Engineer: The target is holo-[acyl-carrier-protein] synthase from the Terrabacteria group, possibly a single domain: MIYGIGIDITNIDRFKALHNPTSFIKKVLTDKEQAELAGKSGQRAYEFLAGHFSVKESYSKAYGTGLGKKLNFQDIEVEYDDNGRPVISNHPFAGVAHVSISHSKHHVVTQVILEGD

The starting nanobody, numbered sequentially along its chain, is: DVQLVESGGGLVQAGGSLRLSCAASGFTFSSASMYWGRQAPGKGREWVSFISSSENSTAYASSVKGRFTISRDNAKNTLYLQMNNLKPEDTALYYCAKIPEFWNPEKLDSWGQGTQVTVSS

Predicted starting complex, target first:
């Protein structure tokens, strides 16, 4: 049974203008995700950051709380499978989280579906 | 100064094993999260594996998961990568690195000199 659906569109270029990018990254990405980001540069780094931010926004909409008091960025962790597809590997929902990511030159679009019994 | 010295590379046949070591100095190793990366000829840098400072969290690139194991010995300031069932596509210069304090997407992380792993088919 579908518990919730969330979608997000994020402009990748906004991450080029962050006032304190290191603080933002530490807030939004888990330690594992920060390790993965550390090996990237240029556009690939911005796409990675934007994609992860957007997945977590979509998750929060599907969860029904938004990000804040009940659900933090650090509660959600994204991994990639053998085919390079995103998987939400750690999250608080007691069910399955499905995720998809699509990019254009300037935007990333993500969708999360939370599926319970 | 942060110093990272990789060792344990070599020539090995497909299906074989190697254990890489990374000797760390110039920082508090036990407080740093660490990763291995690699660079194959003509290719960009690729993230391989991560281990947190507490050893509670590890992660692997999908291409090496189930074959490679990252570990650390905080008493010896040493990071390890056990590589099993090696494939020709694992041929690369392998680097260790500490997770940077400050993000700079216009620069790649500083790696050590690396250790060459060559897997013959």

Analyst: All structures here are computed, and every verdict on binding comes from a prediction of the interface, not a measurement.

Engineer: What does F50H/E106M do to the nanobody?

Analyst: It scores below the start. F50 in CDR2 originally lies against target D31, K32 and A35, while E106 in CDR3 hydrogen-bonds to target Y46. Histidine is smaller and more polar, and methionine lacks the carboxylate. Either could matter, but the variant cannot be placed reliably.

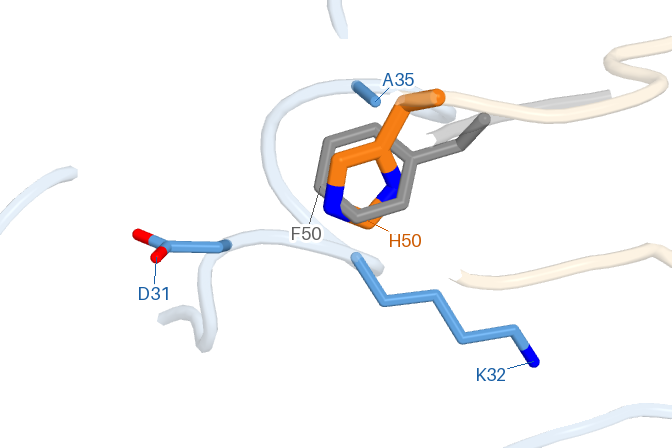
F50H beside target D31, K32 and A35, with the old side chain gray, the new one orange and target residues blue. Dashes in these pictures mark polar contacts in a single prediction; only those that persist from model to model count as bonds in the text.

Engineer: How about Y35N/F50G?

Analyst: This is a poorer predicted binder than the start. Y35 in CDR1 only grazes target A38 and G39, whereas glycine at 50 removes a ring that rests on the target helix. Lost packing is a plausible cause, though no dependable model of the complex emerges.

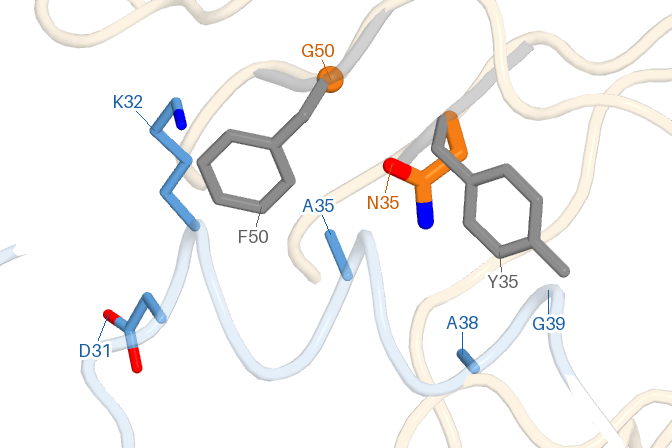
Y35N/F50G laid onto the earlier pose, with target D31, K32, A35, A38 and G39.

Engineer: And A59Q/P100M?

Analyst: The pair is computed to be unfavorable. A59 in CDR2 touches target K32, and P100 in CDR3 brushes target A38. Both replacements are longer, and losing proline may loosen the loop, but the variant's position is too uncertain to tell.

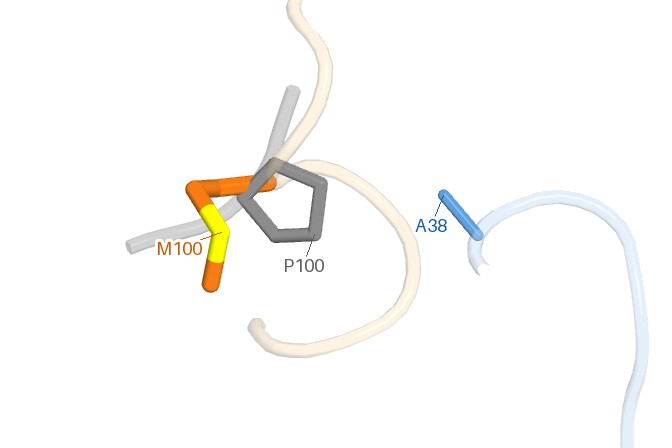
P100M superimposed on the earlier pose, near target A38.

Engineer: What happens with E55G/D109P?

Analyst: The modelled interface improves, and this design becomes the incumbent. Position 55 in CDR2 has no consistent contact before or after. In CDR3, D109 rests on target A38, while proline meets neighboring G39. Proline might steady the loop, and both substitutions remove negative charge, but the contacts alone do not explain the gain.

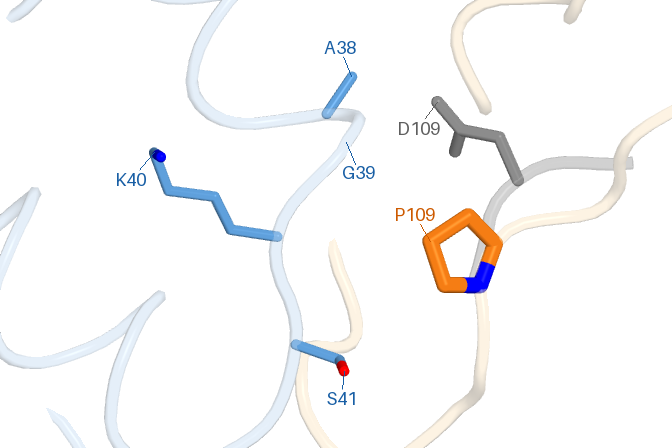
D109P with target A38, G39, K40 and S41.

Engineer: Where does P105T/E106I, in CDR3, land?

Analyst: Far below the incumbent. P105 sits against target Y46 and shares a backbone hydrogen bond with target G42, while E106 bonds to that same tyrosine. Isoleucine cannot make the side-chain bond, and adjacent beta-branched residues may distort the loop. No trustworthy binding arrangement is predicted.

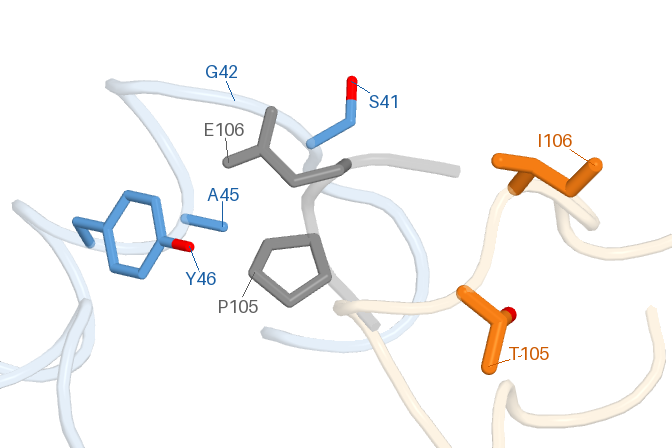
P105T/E106I overlaid on the earlier pose, with target S41, G42, A45 and Y46.

Engineer: What about F50T/L108V?

Analyst: The modelled interface deteriorates. Threonine keeps contact with target A35 and hydrogen-bonds to its backbone, but gives up the ring's packing on target D31. In CDR3, valine loses leucine's faint touch on target S41. Binder W47 and P109 also part from target K32 and G39, respectively, so the new bond apparently fails to repay the lost packing.

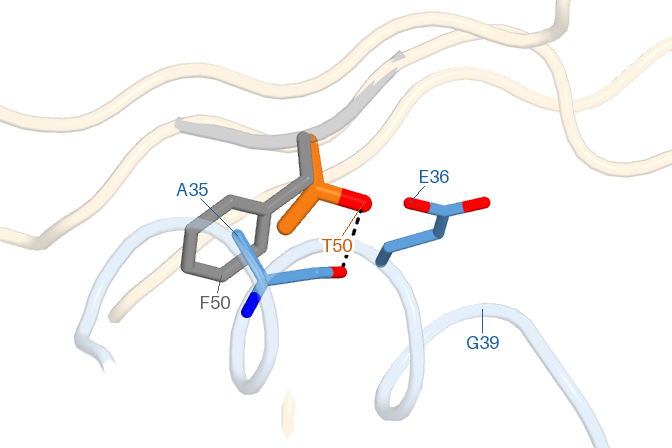
F50T with target A35, E36 and G39, the old binder laid onto the new pose.

Engineer: How does A59E/P105L fare?

Analyst: It is a better predicted binder and takes over as incumbent. Leucine retains the backbone bond to target G42 and the contact with Y46, while also reaching target I25, L37 and A45. E59 still touches target K32 but sits near the like charges of target E77 and E79.

Elsewhere, binder Y35 and I99 gain packing on target A35 and Q34, and the P100 backbone bonds to target K26. Binder F50 leaves target A35, and W103 leaves target P21 and Y46. I infer that filling a hydrophobic patch outweighs the repulsion, though neither substitution is isolated.

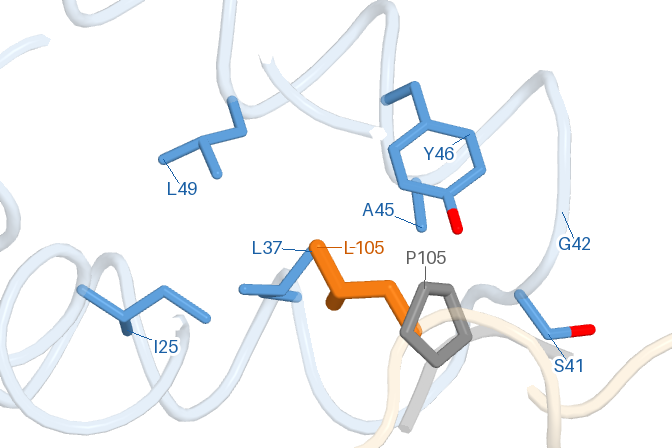
P105L among target I25, L37, S41, G42, A45, Y46 and L49.

Engineer: And N56S/E59R, both in CDR2?

Analyst: This scores far above the incumbent, and both substitutions carry forward. Position 56 makes no lasting contact either way. Arginine at 59 keeps the packing on target K32 and forms salt bridges with E77 and E79 on a target strand. Binder W103 also gains a hydrogen bond to target Q34. Turning repulsion into attraction is the likeliest explanation, although S56 could contribute indirectly.

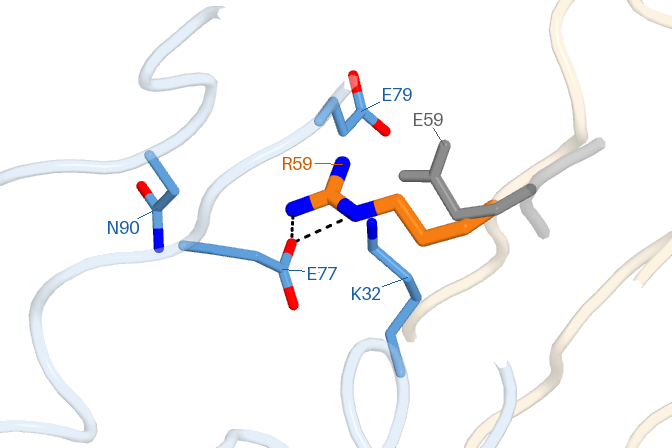
E59R with target K32, E77, E79 and N90.

Engineer: What comes of S33G/F102Y?

Analyst: It is computed to be unfavorable. S33 in CDR1 touches and hydrogen-bonds to target D31, and glycine loses both interactions. Position 102 in CDR3 only skims target T22 with either ring, which points toward the missing serine hydroxyl as the cost.

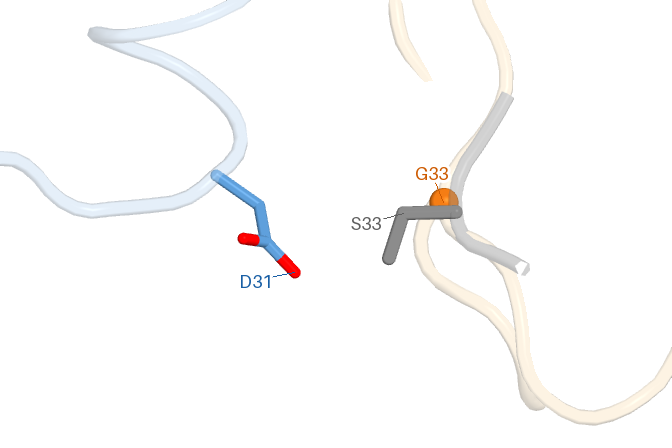
S33G beside target D31.

Engineer: Suppose the substitutions are R59A/W103F?

Analyst: That design scores below the incumbent. Alanine still meets target K32 but forfeits the salt bridges. In CDR3, phenylalanine preserves the backbone bond to target T22 and packing on target I25, Q34, L37 and A38. It loses packing on T22 and, lacking the indole NH, the hydrogen bond to Q34. Both positions could share the cost.

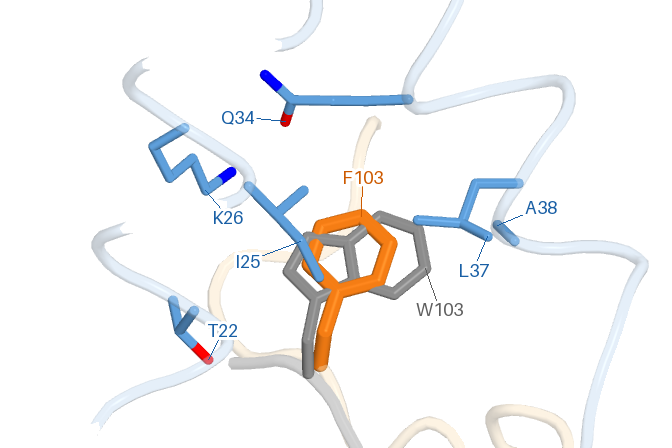
W103F with target T22, I25, K26, Q34, L37 and A38.

Engineer: What is the result for Y35W/L108F?

Analyst: The modelled interface deteriorates sharply. Position 35 still contacts target A35 and A38, and 108 still lies along target G39, K40 and S41. Only framework R45 loses its contact, with target G39. The larger rings may fit awkwardly, but the contacts leave so large a drop unexplained.

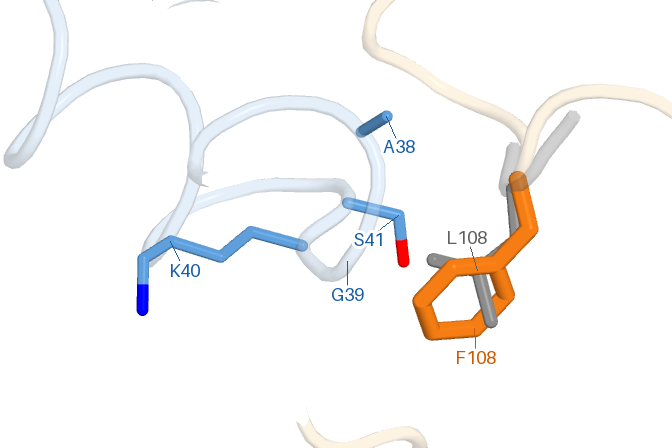
L108F alongside target A38, G39, K40 and S41.

Engineer: And I99V/W103P, within CDR3?

Analyst: It is a much poorer predicted binder. I99 lies on target D31, Q34 and A35, and valine shortens its reach. Proline at 103 removes both the broad indole and the backbone NH, potentially disrupting the bond to target T22. These are inferences, since the variant has no reliable placement.

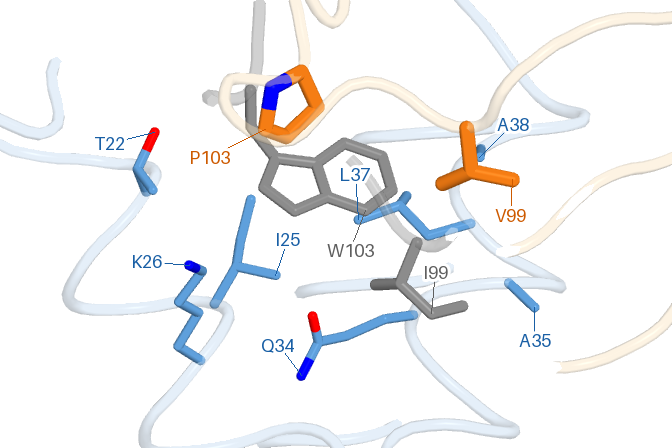
I99V/W103P with target T22, I25, K26, Q34, A35, L37 and A38.

Engineer: How does Y35G/F102V compare?

Analyst: It scores far below the incumbent and finds no convincing pose. Glycine deletes the ring covering target A35 and A38. F102 has only marginal contact with target T22, so any cost of valine there may come through loop shape.

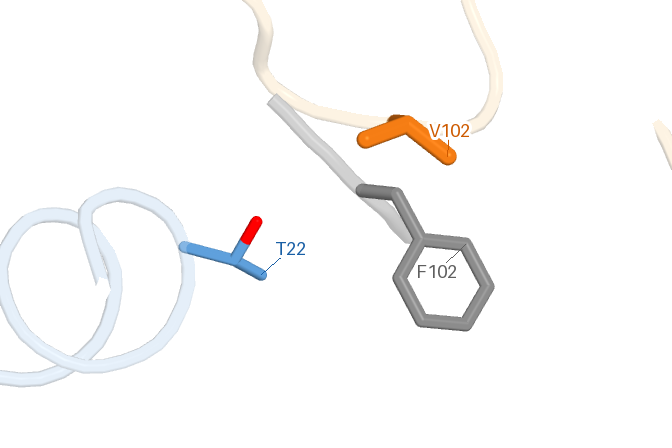
F102V near target T22.

Engineer: What about W103Y/P109D?

Analyst: That combination is computed to be strongly unfavorable. Tyrosine merely grazes target P21 and T22, losing tryptophan's packing and hydrogen bonds, and aspartate loses proline's contact with target A38. CDR3 seems to rearrange: F102 moves onto target I25 and Q34, and the E101 backbone bonds to target T22. Binder S33 also stops packing against target D31.

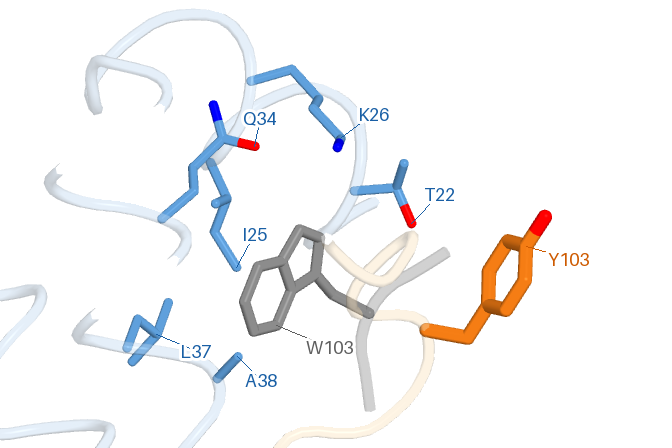
W103Y with target T22, I25, K26, Q34, L37 and A38.

Engineer: What does I99K/L105M give?

Analyst: A far poorer predicted binder. Lysine puts a charge where isoleucine packs against the target helix. Methionine remains hydrophobic, but is more flexible than the leucine nestled among target I25, L37, A45 and Y46. The new contacts are uncertain, and the two effects cannot be separated.

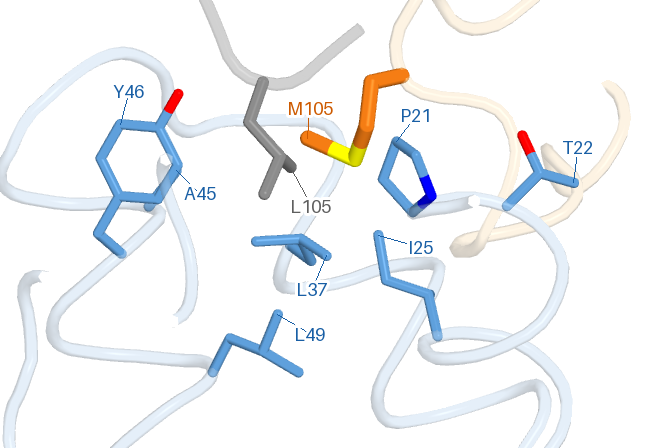
L105M laid onto the earlier pose, with target P21, T22, I25, L37, A45, Y46 and L49.

Engineer: And R59V/L105Y?

Analyst: The modelled interface deteriorates severely, leaving no credible pose. Valine cannot form salt bridges with target E77 and E79, and tyrosine may be too bulky or polar for the patch that leucine occupies.

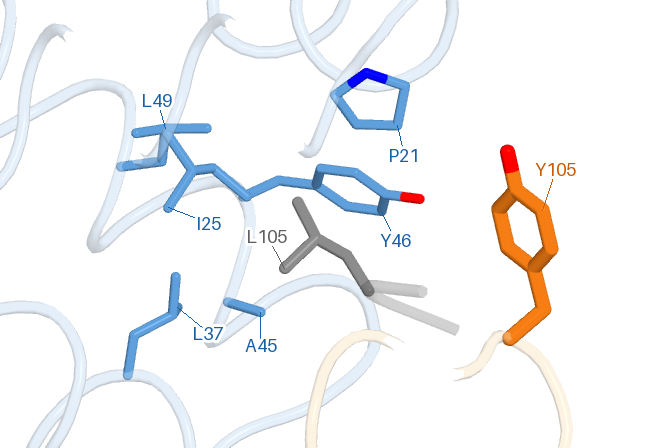
L105Y superimposed on the earlier pose, with target P21, I25, L37, A45, Y46 and L49.

Engineer: Where does Y35L/I99F stand?

Analyst: It scores far below the incumbent. Leucine keeps target A35 but loses A38, while phenylalanine keeps target Q34 and A35 but loses D31. Binder S33 and R45 also separate from target D31 and G39. A new E101 backbone bond to target K26 and framework W111 packing on target A38 apparently cannot compensate.

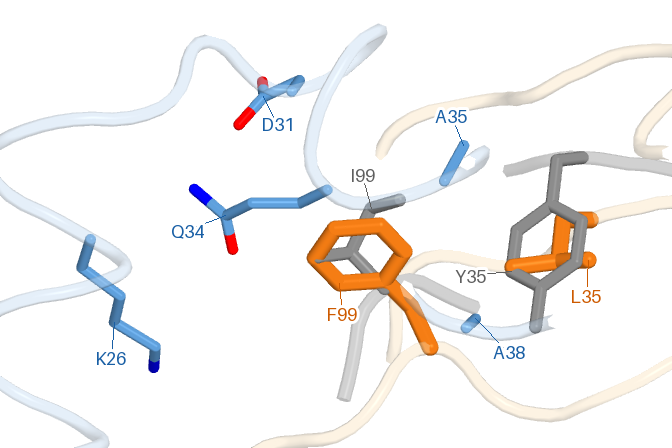
Y35L/I99F with target K26, D31, Q34, A35 and A38.

Engineer: How about I99L/W103Y?

Analyst: This is computed to be unfavorable. Leucine keeps isoleucine's partners, and tyrosine here retains the bonds to target T22 and Q34, exchanging packing on target A38 for K26. The backbone bond to K26 passes from binder P100 to E101. Such similar contacts do not readily explain the decline, but they show that tyrosine can occupy this site in the model.

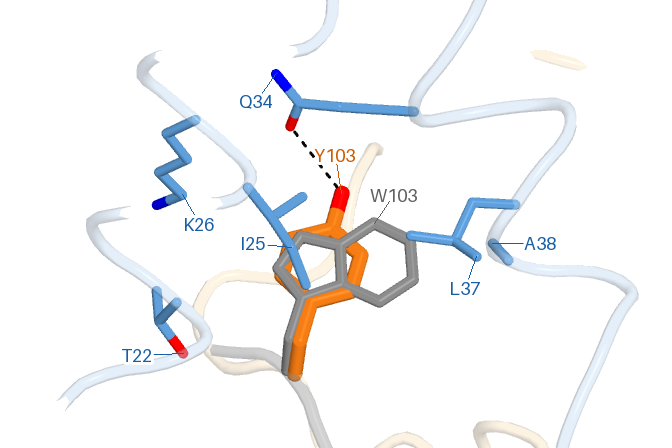
W103Y amid target T22, I25, K26, Q34, L37 and A38.

Engineer: What happens with I99R/W103T?

Analyst: It is a much poorer predicted binder. Arginine gains a salt bridge to target D31 and keeps Q34 but leaves A35, while threonine scarcely reaches target P21 and T22. Binder E101 and F102 again shift onto target T22 and I25, and W47 bonds to target E36. Meanwhile, binder S33 loses target D31, and Y35 loses target A35. The added polar contacts seem a poor exchange for the lost packing.

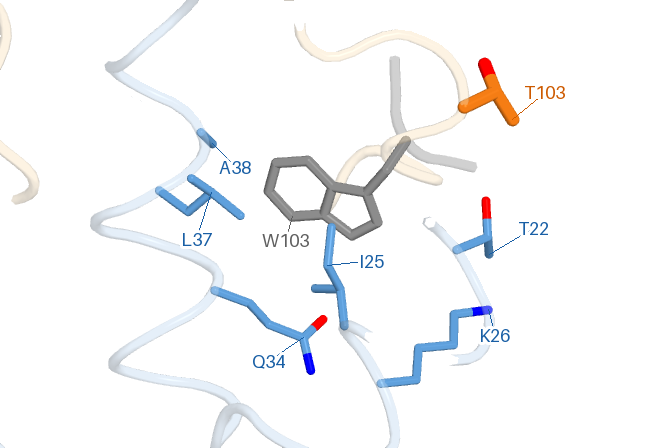
W103T with target T22, I25, K26, Q34, L37 and A38.

Engineer: Which design ranks highest overall?

Analyst: The one carrying E55G/N56S/A59R/P105L/D109P, which scores far above the start and has a confidently predicted interface: DVQLVESGGGLVQAGGSLRLSCAASGFTFSSASMYWGRQAPGKGREWVSFISSSGSSTRYASSVKGRFTISRDNAKNTLYLQMNNLKPEDTALYYCAKIPEFWNLEKLPSWGQGTQVTVSS

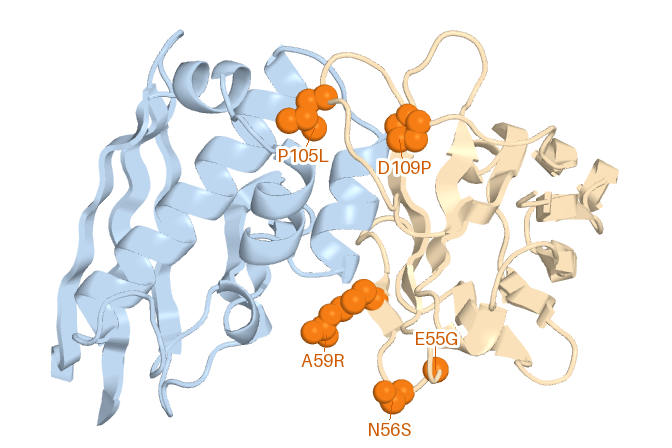
The final complex, with the target pale blue, the binder pale orange and side chains that differ from the start as orange spheres.

Engineer: So what does this target want from a binder?

Analyst: The predictions favor arginine at 59, facing target E77 and E79, and leucine at 105, against target I25, L37, A45 and Y46. They favor tryptophan at 103 for broad packing and hydrogen bonds to target T22 and Q34. Along the target helix from D31 to A38, they prefer aromatic Y35, W47 and F50 with aliphatic I99. Binder S33 and E106 supply polar partners for target D31 and Y46, while L108 and P109 cover the helix's end and adjoining loop.

Because substitutions come in pairs, each preference is an inference. The predictions argue against an acidic or small residue at 59, shrinking the rings at 35, 50 or 103, enlarging 35 and 108 together, and putting a charge at 99. They also disfavor gaining a polar bond at the expense of established packing.